# Refining a nanobody against a DUF1788 domain-containing protein

The starting design is a nanobody set against a largely helical face of its target, a DUF1788 domain-containing protein.

Target sequence: MTQDDWKWKIGEAITRIQTRYDFIGRKTGVPFLAVVYPFFAEMAVLREWHTQTRALQPDIDVKAIDVLAVTQSVLSDLGEDNVVESLNDEEWGTSAREDLNRLWVSAIADEVRLKMMEESPGKPVLSIEHISALYPASGPWDVMQRLWNDAELSLDCPVIVLIPGTLTGARHYRFLDKRDEFMYRGDLL

Starting nanobody: QVQLQESGGGLVQPGGSLRLSCAASGDLSSFLSMGWYRQAPGHQRELVAVKYGSWFKTYTESVKGRFTISRDNARKMVYLQMNSLKPEDTAVYYCNADKRYLYRLSTDSYAYWGQGTQVTVSS

The predicted pose of the binder on its target:
């Protein structure tokens, strides 16, 4: 399967949600399905994803986590100019980046918890979208690992993670073609 | 387990200053933040100042420019310097350590609180 076949990947993810809901990622002990698509096609990918997931109503309720909105909210709380200045510091920028990573990942986990508390007219699915907003401080693996390890967050529905990048192996992808990540658990398309 | 103990509260006149201290014991390595919240009688507990790691901090709007949060990692201390105090700052001030970003989602397994220290601003 090539990167240019993202329409097939979207269709496959939808089919798995409809026909294998209870089994997504289950062989590895987590409910993750990562869908890797070329970043240049992101607008088209997200438009198609929203069209397909909206069509699943009312039987399946896909709840979107907008990572861009979450990360922007955290930046606003901290003061965007101060964050940019700290990240660009030649000596201390790495330490500031690590602090920001922990903040963003924790804020995303909190948003997931809020969505899990909402009532659903059908079977819920979580969709993690705009994850490019985490670069360079964090990436998709940090998010998945945080959600997996959260003792108070019971992930009892599929979690679809839309990842801009390139597949580099059976369990590997390059996030934004800049950061190699290994997907230890979950399904990968 | 983390234990937090506040000190430095008291009675002060409007325009005065106080410095609150919070001594922490136990393992703080898993915590996202340490900070200060306050609660006046009949009101909900509200954020005053929170420090995230070494670099980032946030304040509630009503204290910006007057209060300063700082942290001494070697001594496991968190401080709140409160200047230009107003009667509206009267409250019990609580030290907090938290594993979550949104404090309204924190539970006893994710958040630790001190016993509180009374700050009273009155002429």
């Amino acid at each position: 399967m090539t990167q240019d076949d993202w329409k097939w990947k979207i269709g496959e993810a939808i089919t798995r949600i409809q026909t294998r809901y209870d089994f997504i990622g289950r062989k590895t002990g987590v409910p993750f399905l990562a869908v890797v698509y070329p970043f240049f096609a992101e607008m088209a990918v997200l438009r198609e994803w929203h069209t397909q997931t909206r069509a699943l109503q009312p039987d399946i309720d896909v709840k979107a986590i907008d990572v861009l909105a979450v990360t922007q909210s955290v930046l606003s709380d901290l003061g965007e100019d101060n964050v940019v200045e700290s990240l660009n510091d030649e000596e201390w920028g790495t330490s500031a980046r690590e602090d920001l990573n922990r903040l963003w990942v924790s804020a995303i986990a909190d948003e997931v918890r809020l969505k899990m508390m909402e009532e659903s007219p059908g079977k819920p699915v979580l969709s993690i979208e705009h994850i490019s907003a985490l670069y360079p401080a964090s990436g998709p693996w940090d998010v998945m690992q945080r959600l997996w390890n959260d003792a108070e967050l019971s992930l009892d529905c599929p979690v679809i993670v839309l990842i801009p990048g390139t597949l580099t192996g059976a369990r590997h992808y390059r996030f934004l073609d800049k950061r190699d990540e290994f997907m230890y658990r979950g399904d990968l398309l | 387990q983390v234990q937090l103990q506040e000190s430095g509260g008291g009675l002060v006149q409007p325009g005065g200053s106080l410095r609150l201290s919070c001594a922490a014991s136990g393992d703080l390595s898993s915590f996202l933040s340490m900070g200060w919240y306050r609660q006046a009688p009949g009101h909900q507990r509200e954020l005053v100042a929170v420090k995230y790691g070494s670099w980032f901090k946030t304040y509630t709007e009503s204290v910006k420019g007057r209060f300063t949060i700082s942290r001494d990692n070697a001594r496991k201390m968190v401080y709140l310097q409160m200047n230009s105090l107003k009667p509206e700052d009267t409250a019990v001030y609580y030290c907090n350590a938290d594993k979550r970003y949104l404090y309204r989602l924190s539970t006893d397994s994710y958040a630790y609180w001190g016993q509180g220290t009374q700050v009273t601003v009155s002429s």

The nanobody's CDR2 lays Tyr52 and Phe56 against target Leu78 and Leu103, while its backbone hydrogen-bonds to target Asp99. CDR1 adds Leu32 nearby, and CDR3 gathers around target Asp110. Numbering is sequential along each chain, not an antibody scheme. All structures and outcomes here are predictions from a structural model, unverified by experiment.

## Step 1: G53L+R100V+S109K

If G53L+R100V+S109K is introduced, binding is predicted to improve. Leu53 packs against target Asp99, Arg102 and Leu103, where glycine offered almost nothing. Val100 gives up arginine's salt bridges but escapes the like charges of target Arg113 and Arg146, and Lys109 loses a hydrogen bond to target Glu152. Added packing and reduced repulsion may outweigh the losses, though no replacement can be credited alone. This becomes the parent sequence.

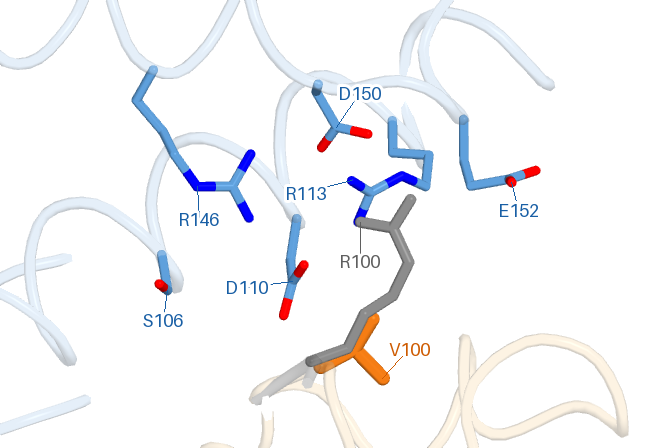
R100V, with the old side chain gray, the new one orange, and target residues including Asp110, Arg113 and Arg146 blue. Only one of the repeated predictions is pictured each time, with dashes for its possible hydrogen bonds; the discussion ignores those that don't recur across predictions.

## Step 2: L32Y

L32Y, when placed in the parent sequence, shifts predicted binding unfavorably. Tyrosine gains a hydrogen bond to target Arg146 but abandons leucine's packing against target Arg102 and Leu103, apparently a poor trade. Leu32 stays.

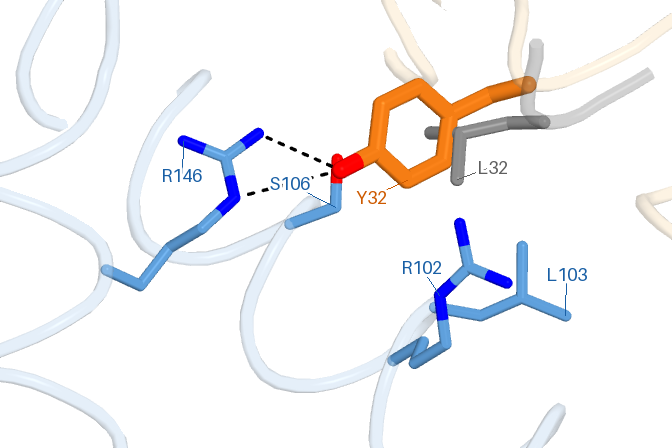
L32Y beside target Arg102, Leu103, Ser106 and Arg146.

## Step 3: S29Q+L32T+L105Q

Following S29Q+L32T+L105Q, the modelled complex is far less stable, with no reliable placement of the nanobody. Previously, Ser29 and Leu32 met target Arg102, and Leu105 rested on target Asp110, Arg113 and Leu114. Making both leucines polar plausibly weakens two separate patches. All three replacements are dropped.

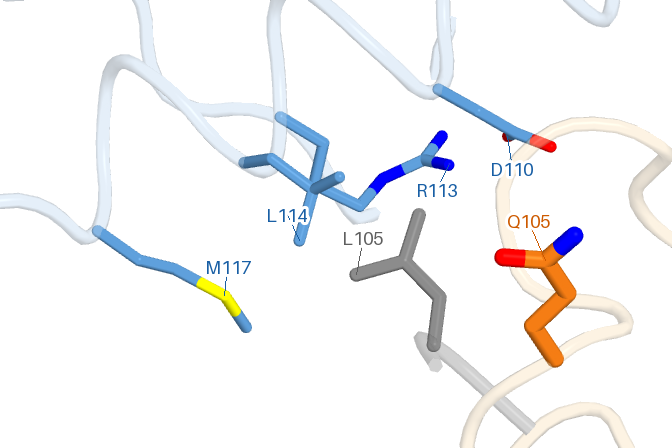
L105Q laid onto the earlier pose, near target Asp110, Arg113 and Leu114.

## Step 4: Y52D

If Y52D is introduced, the prediction is severely impaired binding. No convincing pose emerges, but the parent sequence suggests why: Tyr52 covers target Leu78 and Leu103, a greasy surface ill suited to a short, charged side chain. Tyrosine is kept.

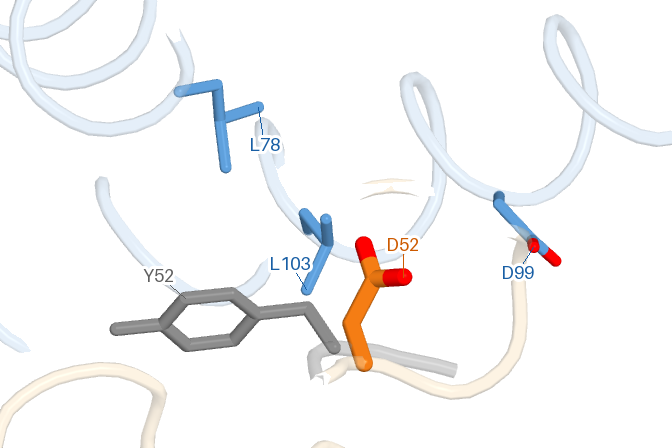
Y52D laid onto the earlier pose, near target Leu78, Asp99 and Leu103.

## Step 5: Y110W

Y110W, placed in the parent sequence, leaves predicted binding about where it was. The larger ring keeps tyrosine's contact with target Glu152 and also reaches target Arg113, without evident benefit. It is not adopted.

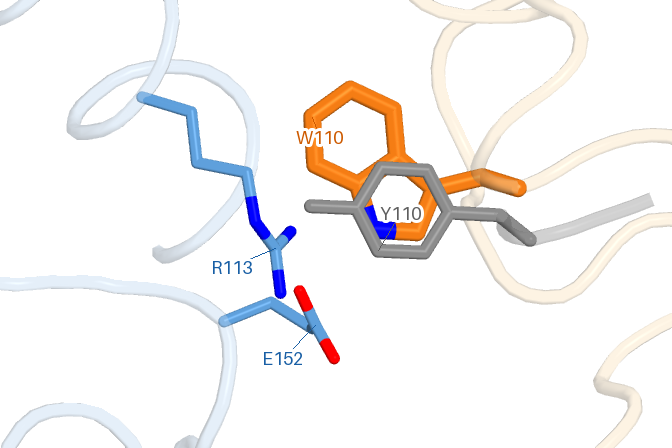
Y110W beside target Arg113 and Glu152.

## Step 6: S54E+Y101L

Following S54E+Y101L, the complex is predicted to be more stable. Leu101 surrenders tyrosine's contacts with target Val74 and Asp77 and settles against target Leu103 and Ala107, a reasonable nonpolar match. Its backbone still hydrogen-bonds to target Asp110, as that of Glu54 does to target Asp99. Either replacement could be responsible, and both join the parent sequence.

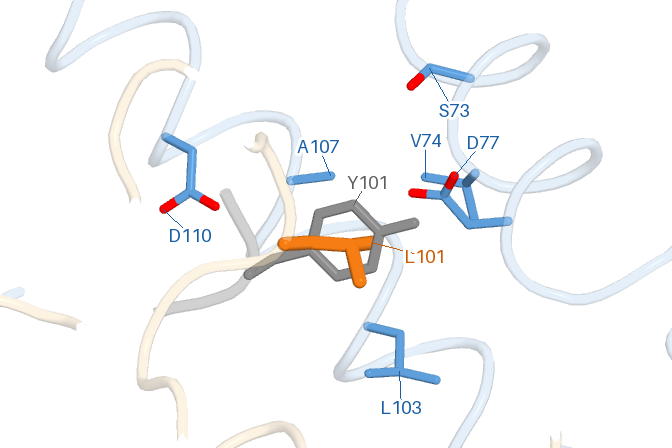
Y101L among target Val74, Asp77, Leu103, Ala107 and Asp110.

## Step 7: Y52W+R104D

If Y52W+R104D is introduced, binding is expected to weaken. Trp52 holds target Leu78 but loses target Leu103. Asp104 forfeits arginine's salt bridge to target Glu111 and only grazes target Leu114. Either loss could matter, and the pair is discarded.

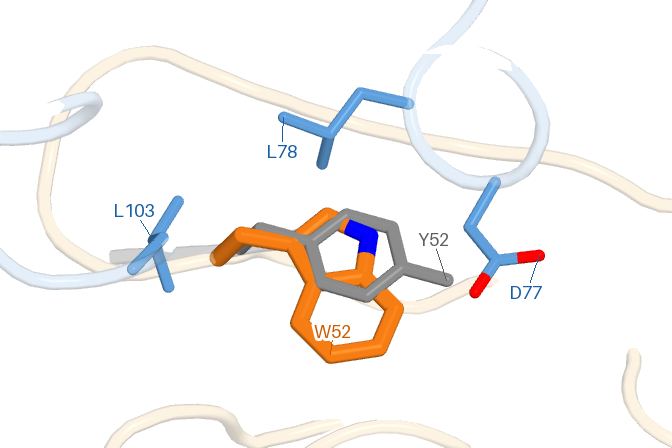
Y52W beside target Asp77, Leu78 and Leu103.

## Step 8: R104E

R104E, when placed in the parent sequence, leaves computed binding essentially unchanged. Glutamate loses the salt bridge to target Glu111 yet still lies against target Leu114, suggesting that the charge pair contributes little. Arg104 remains.

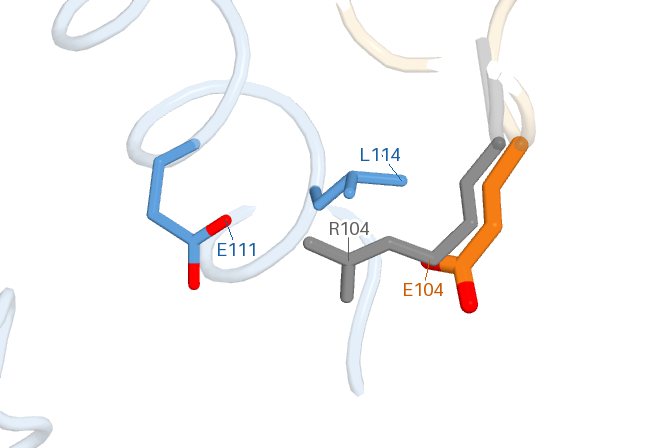
R104E beside target Glu111 and Leu114.

## Step 9: L53Q+E54A+W55I

Following L53Q+E54A+W55I, the modelled complex is much less stable. Target Arg102 loses both its packing with nanobody position 53 and its backbone hydrogen bond with nanobody Ser29. Ala54 and Ile55 preserve their predecessors' contacts, so suspicion falls on the polar Gln53, although it is not tested alone. The parent sequence stands.

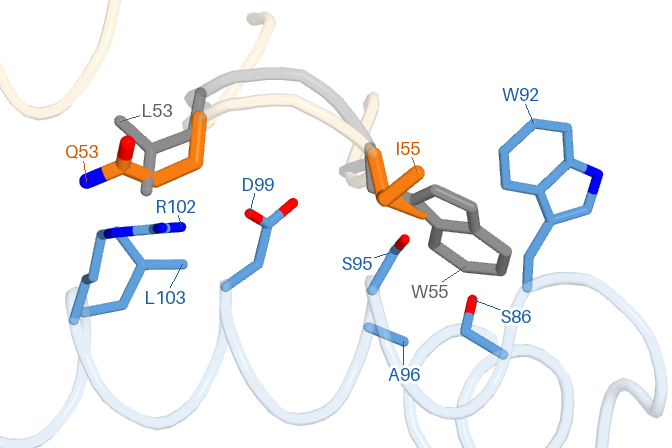
W55I and L53Q with target Trp92, Asp99, Arg102 and Leu103.

## Step 10: S30T+Y52K+F56S

If S30T+Y52K+F56S is introduced, predicted binding falls sharply, and no dependable pose is found. Ser30 hardly met the target, whereas Tyr52 and Phe56 covered a hydrophobic patch including target Leu78, Val83, Leu100 and Leu103. Exchanging both rings for charged or polar groups is the likely cause. Nothing is carried forward.

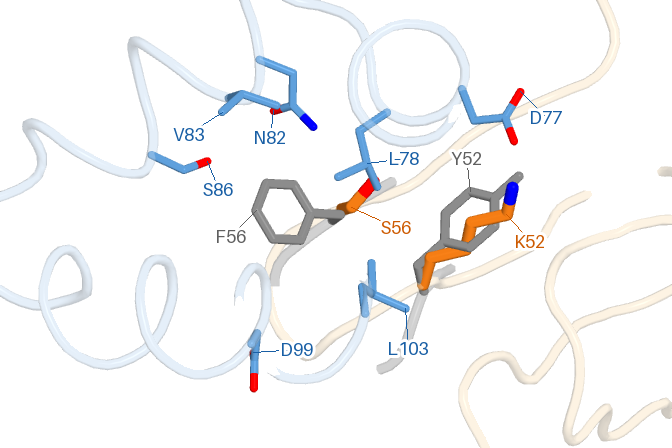
F56S and Y52K laid onto the earlier pose, near target Leu78, Val83 and Leu103.

## Step 11: L32D

L32D, placed in the parent sequence, moves predicted binding unfavorably. Aspartate still touches target Leu103 and adds a hydrogen bond to target Ser106, but it brings negative charge close to target Asp110. Repulsion and the cost of shedding water probably exceed the gain, so leucine stays.

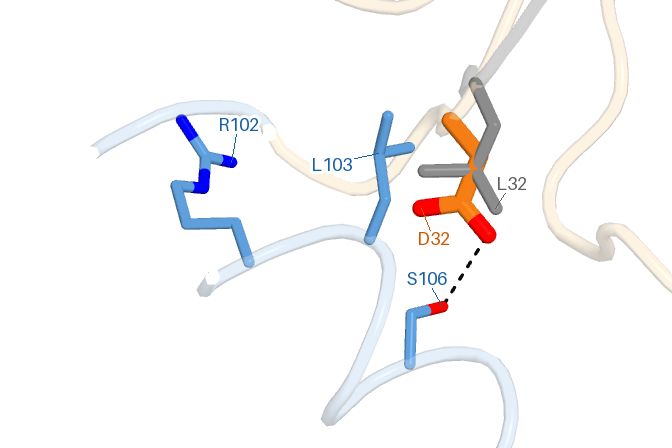
L32D beside target Arg102, Leu103 and Ser106.

## Step 12: W55V

Following W55V, the computed complex is more stable. Valine lets go of target Trp92, keeps target Ala96, and adds packing against target Ser95 and Asp99, with the backbone hydrogen bond intact. A compact side chain seems to sit well against this helix. Val55 enters the parent sequence.

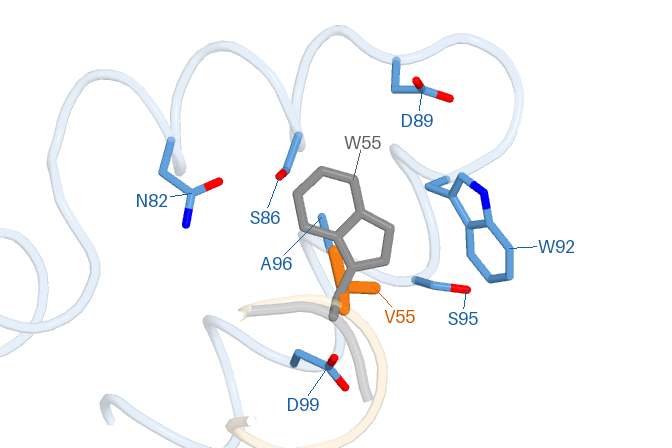
W55V beside target Trp92, Ser95, Ala96 and Asp99.

## Step 13: S30G+F56L

If S30G+F56L is introduced, the predicted verdict is impairment. Leu56 retains target Ala96, Asp99 and Leu100 but no longer reaches target Leu78, Val83 and Ser86. Gly30 loses only a marginal contact, so the missing breadth of phenylalanine is the likelier cause. Neither is kept.

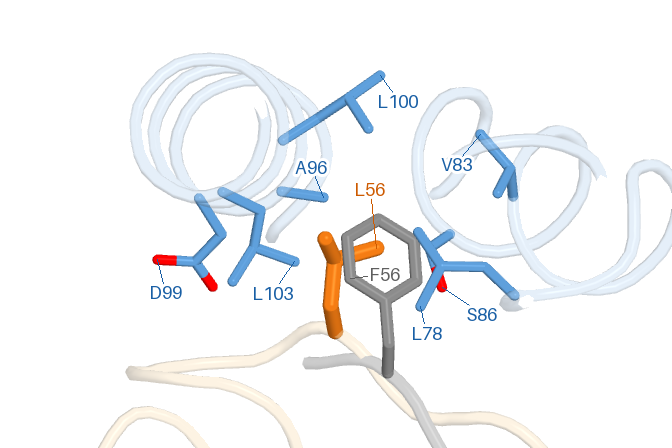
F56L among target Leu78, Val83, Ser86, Ala96 and Leu100.

## Step 14: E54S+L101Y+R104A

E54S+L101Y+R104A, when placed in the parent sequence, leaves modelled binding roughly level. Tyr101 regains target Val74 and its hydrogen bond to target Asp77, while Ala104 releases target Glu111 and Leu114. The contacts do not explain why undoing step 6 carries no clear cost here. The parent sequence is retained.

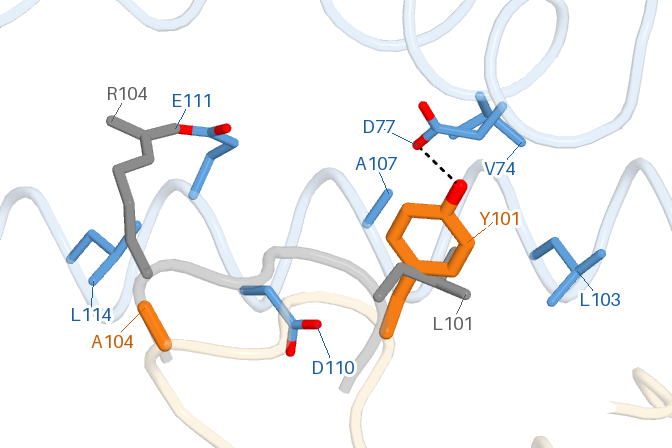
L101Y and R104A with target Val74, Asp77, Glu111 and Leu114.

## Step 15: L32F+T58H

Following L32F+T58H, the complex is predicted to be far less stable. Phe32 loses target Arg102 and Leu103, as tyrosine did, suggesting that rings fit poorly here. His58 also loses threonine's contact with target Leu78, so the blame may be shared. Both are rejected.

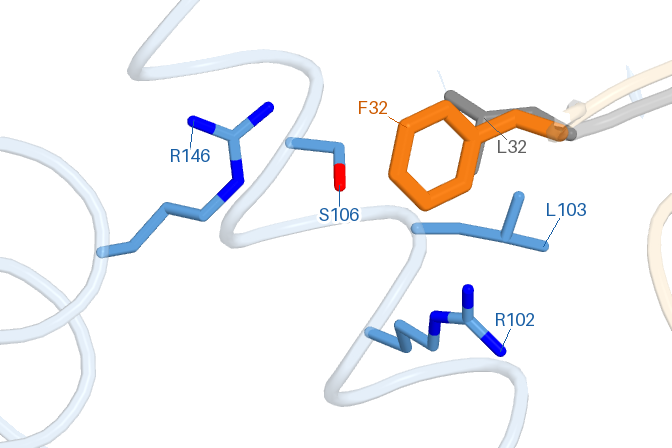
L32F beside target Arg102, Leu103, Ser106 and Arg146.

## Step 16: S30G+V55I

If S30G+V55I is introduced, little change in binding is expected. Gly30 makes no lasting contact, and Ile55 adds target Trp92 to valine's partners. Neither is adopted, but their tolerance here suggests that other replacements drove the losses in steps 9 and 13.

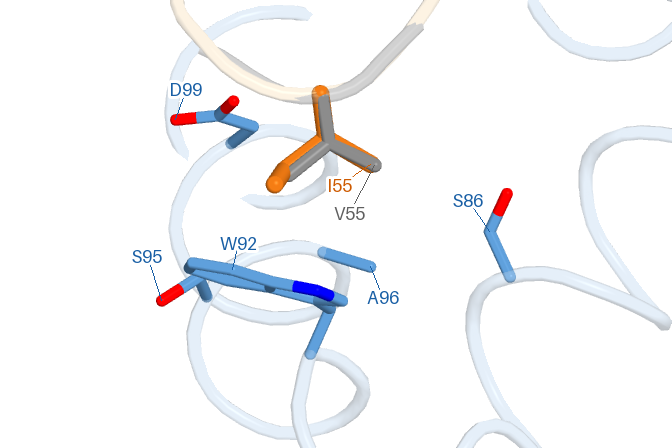
V55I beside target Trp92, Ser95, Ala96 and Asp99.

## Step 17: V55Y+L101V

V55Y+L101V, placed in the parent sequence, leaves predicted binding much as it was. Tyr55 reaches target Trp92, while Val101 gains target Val74 but loses the backbone hydrogen bond to target Asp110. These effects may be small or may cancel, and the pair is set aside.

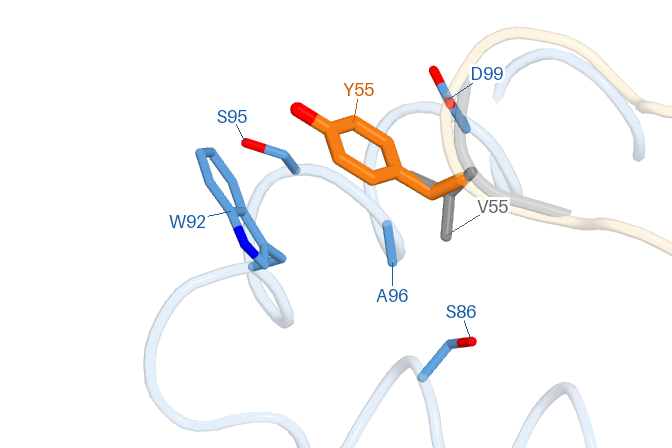
V55Y beside target Trp92, Ser95, Ala96 and Asp99.

## What the target wants

The best design comes from step 12. It carries G53L+S54E+W55V+R100V+Y101L+S109K and is predicted to bind far better than the start, with a confidently modelled interface.

Final nanobody: QVQLQESGGGLVQPGGSLRLSCAASGDLSSFLSMGWYRQAPGHQRELVAVKYLEVFKTYTESVKGRFTISRDNARKMVYLQMNSLKPEDTAVYYCNADKVLLYRLSTDKYAYWGQGTQVTVSS

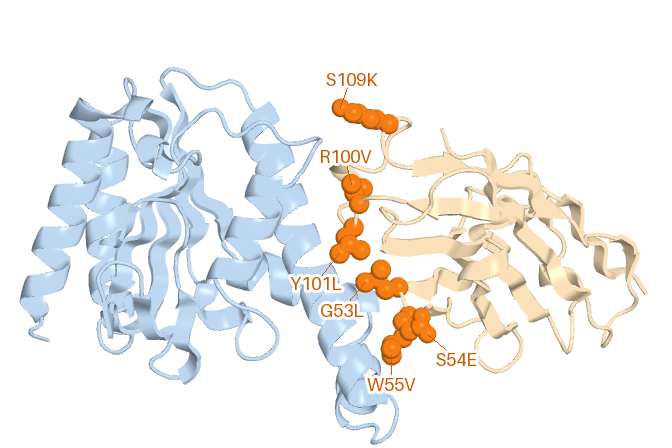
The final complex, with the target pale blue, the nanobody pale orange, and side chains that differ from the start as orange spheres.

The predictions favor a hydrophobic CDR2, with Tyr52 over target Leu78 and Leu103, Leu53 against target Arg102, and the broad ring of Phe56 spanning target Leu78, Val83 and Leu100. Nanobody positions 54 and 55 hold target Asp99 through their backbone, and valine serves better than tryptophan at 55, where isoleucine and tyrosine also appear tolerated. In CDR1, Leu32 is preferred to every alternative tried.

In CDR3, the favored design spreads nonpolar Val100, Leu101, Leu102 and Leu105 along the target helix around Asp110, although tyrosine remains workable at 101. Nanobody positions 30, 104 and 110 seem more forgiving. The predictions argue against a charge at nanobody position 52, a ring or an acid at 32, a smaller side chain at 56, and trading the interface leucines for polar residues.